# Mutating a nanobody against a DUF6877 family protein

## The starting design

The starting design is a 121-residue nanobody (VHH) set against a mostly helical surface of its target, a DUF6877 family protein from Lacticaseibacillus. All structures and binding changes here are computed predictions, not observations.

Target sequence: MSEDAKRVEEYADRLTKVANKIPIEMLEDIQKRMGDWALSGQSMGAPYIGNLVKNAERMADMAEAEK

Starting binder: QVQLQESGGGLVQAGGSLRLSCAASRSISSFLFTNWYRQPPGMQRELVATILRSGNTKYADSVKGRFTISRDRARNTVYLQMNSLKPEDTGVYYCNALAADSDTGRLYSYWGQGTQVTVSS

Numbering is sequential along each chain, not by an antibody scheme. In CDR1, L32 lies against target V8, while F33 and N35 meet target Q31. In CDR2, R53 forms a salt bridge with target E9, and N56 and K58 hydrogen-bond to the target backbone. CDR3 reaches target S2, and its L107 nestles among target V8, M34, A38 and M44. Framework residues Y37 and L47 cover target E28.

## Step 1: L98F

L98 in CDR3 rests against target Q31. The thing to know about L98F is that it is predicted to weaken the interaction greatly. The variant has no reliable pose, so poor accommodation of the ring in this version of CDR3 is only a guess. The starting design remains the running best.

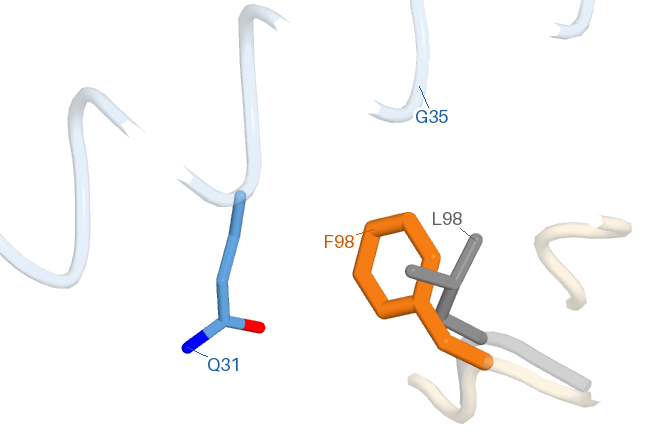
L98F near target Q31 and G35, with the old side chain gray, the new one orange and target residues blue. Each close-up shows one of several predicted models, with close polar atoms joined by dashes; a bond that most other predictions lack is treated as absent in the text.

## Step 2: G105K

G105 in CDR3 grazes target S2, D4, A5, V8 and M44. In the prediction, the G105K variant looks like a far worse binder than the running best. Its placement is uncertain, but the loop may need glycine's small size or backbone freedom. Glycine stays.

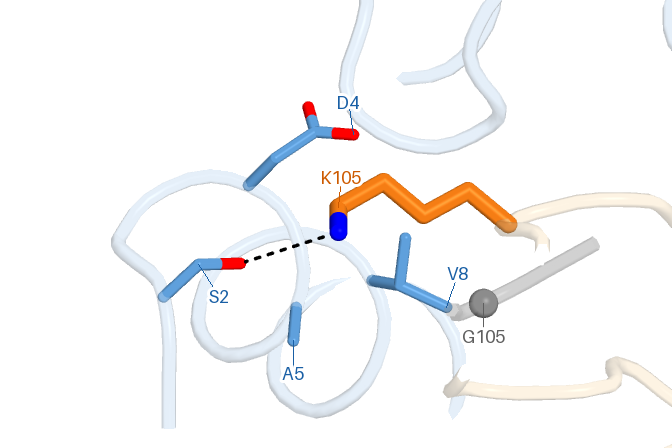
G105K with target S2, D4, A5 and V8.

## Step 3: N56Y

N56 in CDR2 hydrogen-bonds to the backbone of target T16. Predicted binding places N56Y about level with the running best. Tyrosine lies against target A19 and N20, while binder D103 loses its bonds to target S2. New packing may offset the lost hydrogen bonds, and the mutation is not kept.

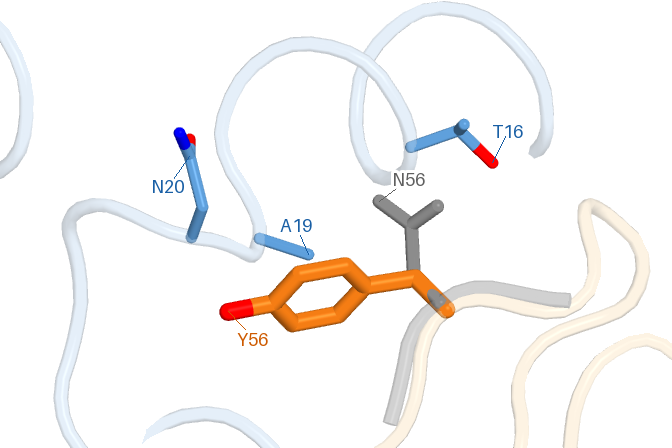
N56Y with target T16, A19 and N20.

## Step 4: F33L

F33 in CDR1 contacts target Q31. With F33L in place, the target is expected to be engaged far less well than by the running best. No dependable pose emerges. Leucine may fail to fill the space the flat ring occupies, and phenylalanine stays.

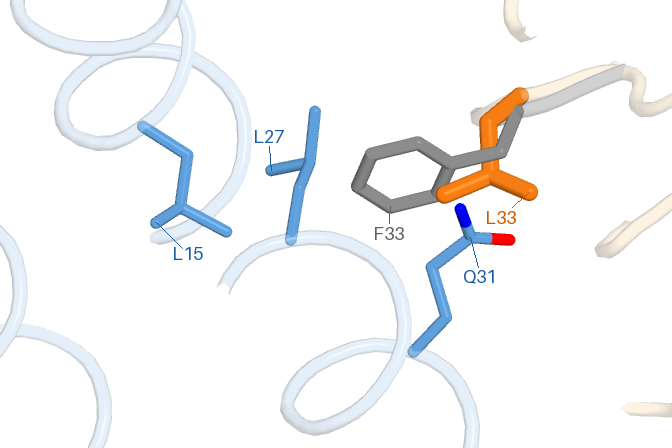
F33L laid onto the earlier design's pose, with target L15, L27 and Q31.

## Step 5: K58W

K58 in CDR2 hydrogen-bonds to the backbone of target A19 and I22 and lies along target I24 and L27. From the modelling, it seems that K58W binds much less strongly than the running best. The variant cannot be placed reliably, perhaps because tryptophan is too bulky here. Lysine stays.

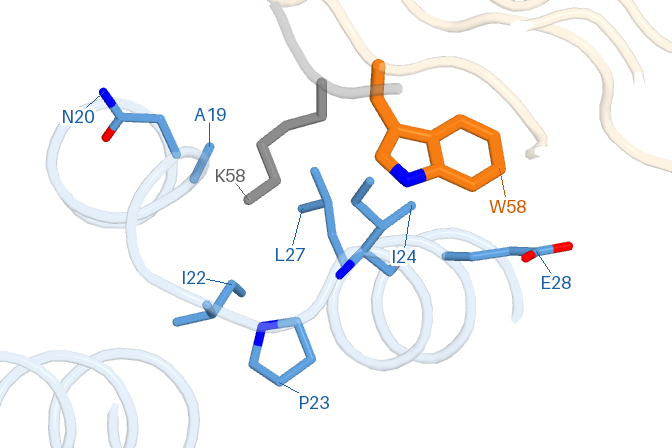
K58W with target A19, I22, I24 and L27.

## Step 6: D103S

D103 in CDR3 hydrogen-bonds to target S2 through its backbone. What follows from D103S is a predicted impairment of binding. Serine only brushes target S2, and binder T50 leaves target I24, although binder L52 gains target T16. Since the lost bonds involve backbone, the side chain may act through loop shape. The mutation is set aside.

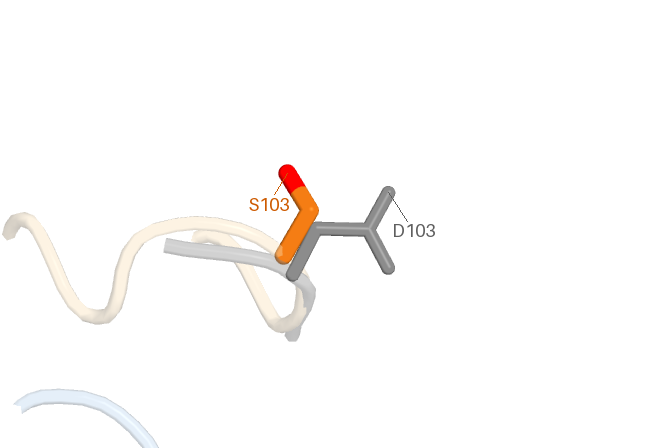
D103S, with no target residue close enough to be drawn.

## Step 7: K58M

Binder K58 offers an amine to the target backbone and a carbon chain to target I24 and L27. The point about K58M is that it sharply weakens the computed interaction. Methionine contacts target A19, I22, I24 and L27 without the hydrogen bonds, and binder Y37 loses its bond to target E28. These polar losses may together outweigh the added packing in this particular design. Lysine is retained.

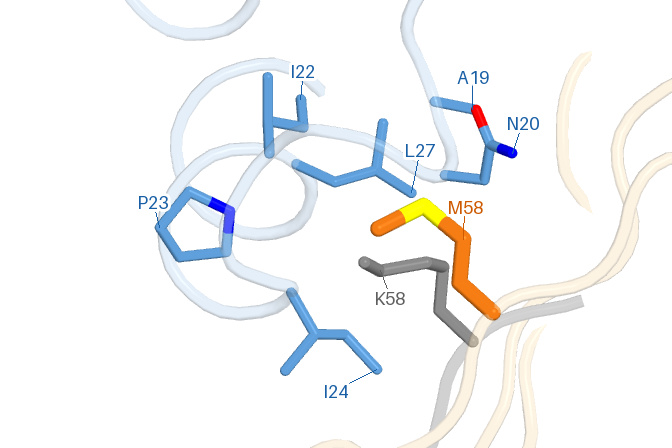
K58M with target A19, I22, I24 and L27.

## Step 8: A100L

A100 in CDR3 scarcely reaches target V8. As modelled, the A100L variant looks like a better binder than the running best. Leucine settles against target V8, while binder L32, F33 and T50 gain target A12, L15 and L27, respectively. Burying more nonpolar surface probably outweighs the losses, which include the bond from binder Y37 to target E28. A100L becomes the running best.

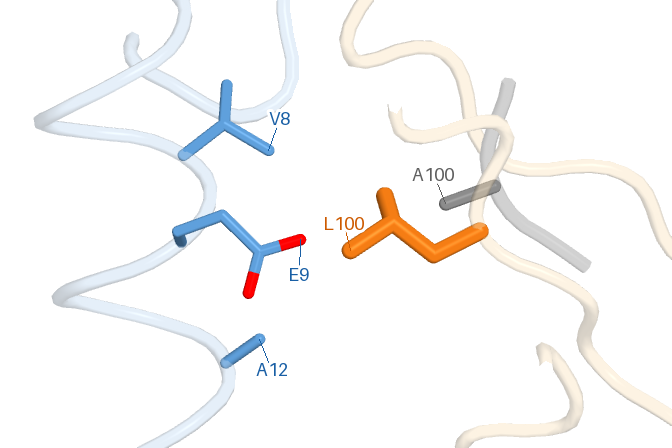
A100L with target V8, E9 and A12.

## Step 9: L100E

Binder L100 now covers target V8. The calculation places L100E far below the running best, with no trustworthy pose. A negative charge plausibly suits neither the target's nonpolar V8 nor its acidic E9, which fits leucine's advantage over alanine. Leucine stays.

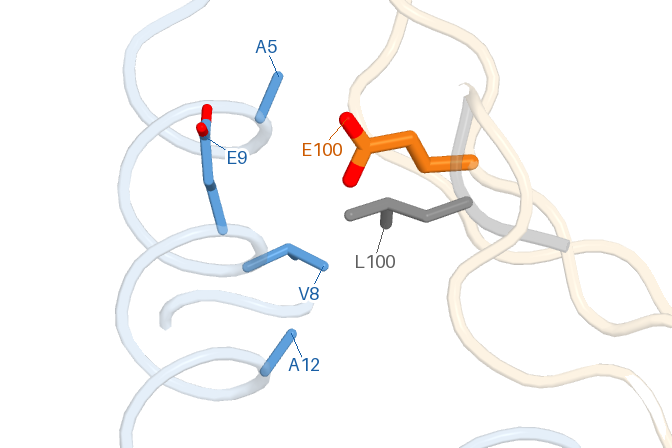
L100E with target A5, V8, E9 and A12.

## Step 10: D103S

In the A100L design, binder D103 has no lasting contact with the target. With D103S in place, the target is predicted to be engaged better than by the running best. Serine merely grazes target A5, so contacts do not explain the gain. Unlike in step 6, however, there are no bonds to target S2 to lose. A100L/D103S becomes the running best.

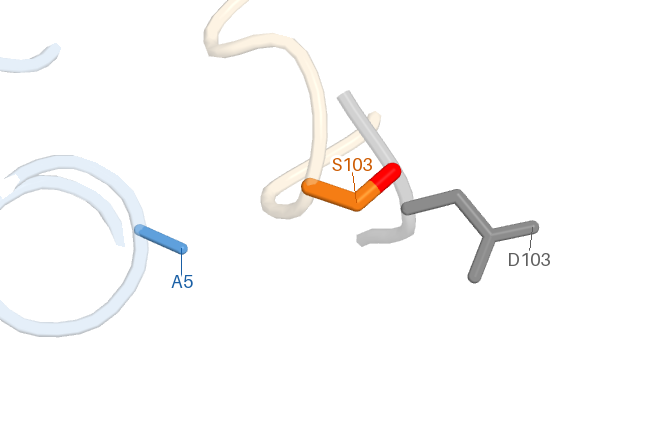
D103S with target A5.

## Step 11: F33Y

Binder F33 now sits among target L15, L27, Q31 and M34. It seems from the prediction that F33Y binds far less strongly than the running best. The pose is unresolved, but burying a hydroxyl in this largely nonpolar pocket is probably costly. Together with F33L, this suggests that both shape and polarity matter. Phenylalanine stays.

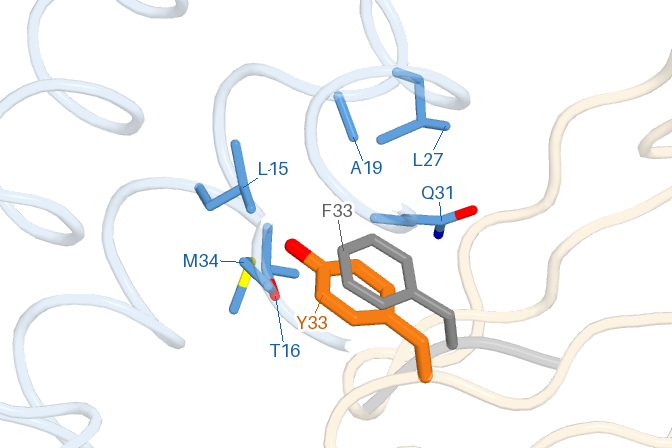
F33Y with target L15, L27, Q31 and M34.

## Step 12: K58V

Binder K58 now contacts target N20, I24 and L27 and bonds to the backbone of target I22. What follows from K58V is essentially no net effect on computed binding. Valine keeps the packing without the bond, which therefore appears dispensable here. Methionine was tried in an earlier design, so the contrast could reflect either side-chain shape or context. K58V is not kept.

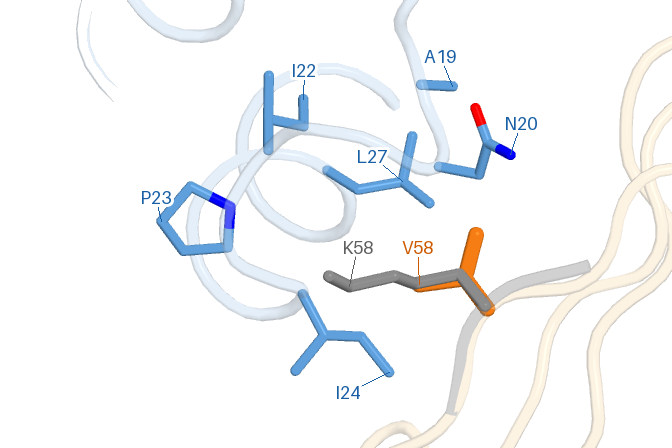
K58V with target N20, I22, I24 and L27.

## Step 13: L98F

Binder L98 still rests against target Q31. The thing to know about L98F here is that it strengthens the predicted interaction. Phenylalanine also meets target Q31, and binder S54 gains a hydrogen bond to the backbone of target T16, while binder F33 and Y37 lose some packing. Given step 1, the mutations at 100 and 103 may have let CDR3 accommodate the ring. L98F/A100L/D103S becomes the running best.

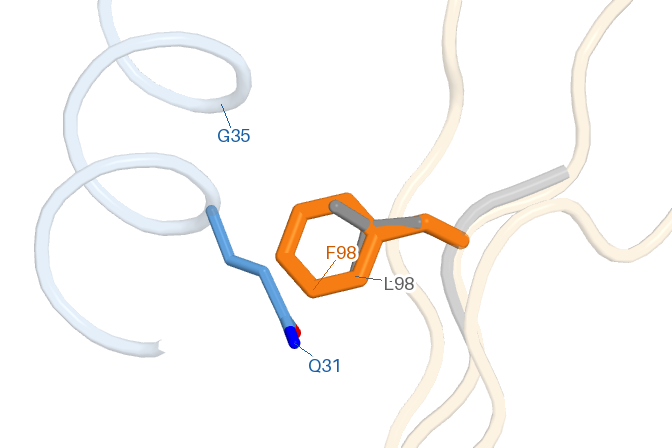
L98F with target Q31 and G35.

## Step 14: K58I

Binder K58 lies along target N20, P23, I24 and L27, still bonded to target I22. In the model, K58I looks like neither a better nor a worse binder than the running best. Isoleucine contacts just target N20 and I24. As with valine, a branched nonpolar side chain apparently suffices, but lysine is carried forward.

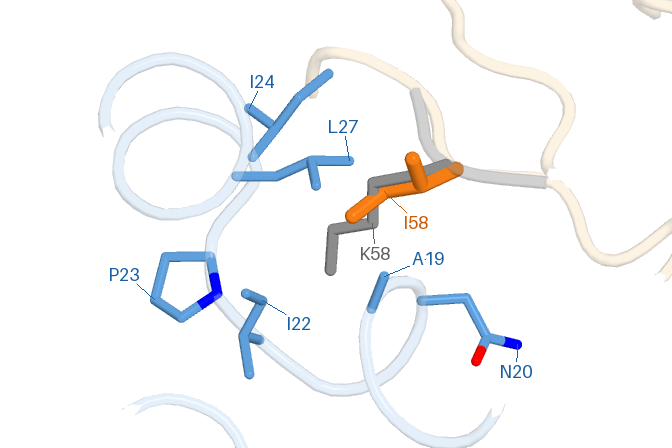
K58I with target N20, I22, P23, I24 and L27.

## Step 15: S103V

Binder S103 makes glancing contact with target A5. Computed binding places S103V roughly level with the running best. Valine is equally peripheral, suggesting that the gain in step 10 owes more to removing aspartate than to adding serine. Serine stays.

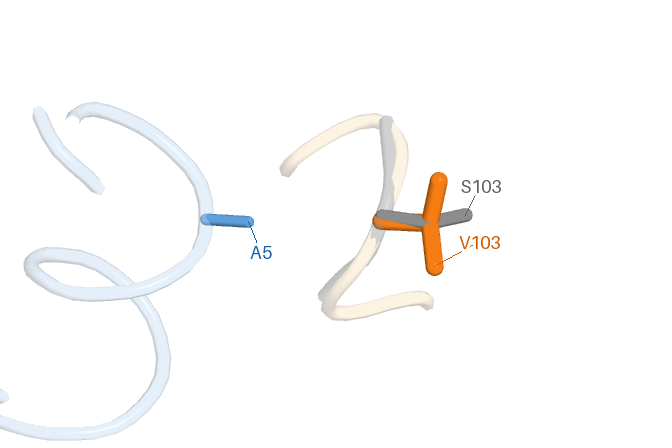
S103V with target A5.

## Step 16: S102Y

S102 in CDR3 touches target E9 and hydrogen-bonds to it. With S102Y in place, the target is expected to be engaged less well than by the running best. Tyrosine lies against target E9 and A12 without that bond, and binder S54 loses its bond to target T16. The extra packing probably fails to repay these losses, and serine stays.

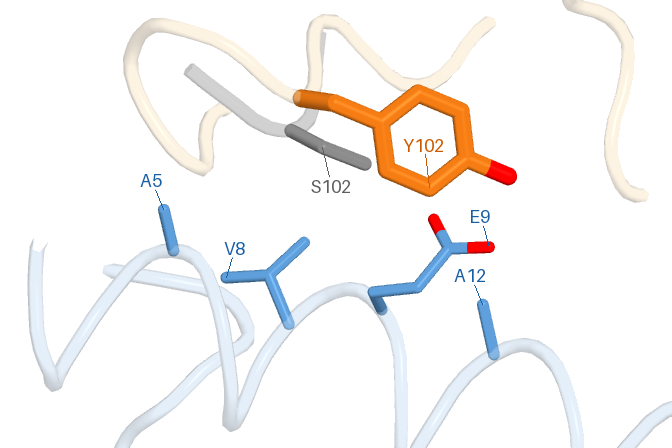
S102Y with target A5, V8, E9 and A12.

## The final design

The overall best is L98F/A100L/D103S, which has a confidently modelled interface and is predicted to bind far better than the start.

Final binder: QVQLQESGGGLVQAGGSLRLSCAASRSISSFLFTNWYRQPPGMQRELVATILRSGNTKYADSVKGRFTISRDRARNTVYLQMNSLKPEDTGVYYCNAFALDSSTGRLYSYWGQGTQVTVSS

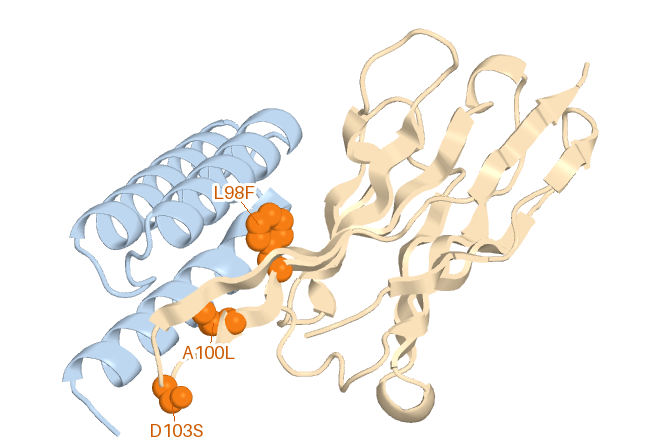
The final complex, target pale blue and binder pale orange, with side chains that differ from the start as orange spheres.

## What this target wants

The predictions favor nonpolar packing against the target's helices. On the binder, that means phenylalanine at 33 for target L15, Q31 and M34, leucine at 100 for target V8 and M44, and phenylalanine at 98 for target Q31 once A100L/D103S is present. Binder N35, R53 and L107 supply a hydrogen bond, salt bridges and further packing, respectively, though none was varied.

Within CDR3, they favor glycine at 105, a small hydrogen-bonding side chain at 102 facing target E9, and, alongside L100, an uncharged residue at 103. Binder position 58 takes lysine or, in the later designs, valine or isoleucine.

They disfavor leucine or tyrosine at 33, glutamate at 100, tyrosine at 102, lysine at 105 and, at least in the starting design, tryptophan or methionine at 58. They also disfavor L98F or D103S alone: each is predicted to help only in a design that already carries leucine at 100.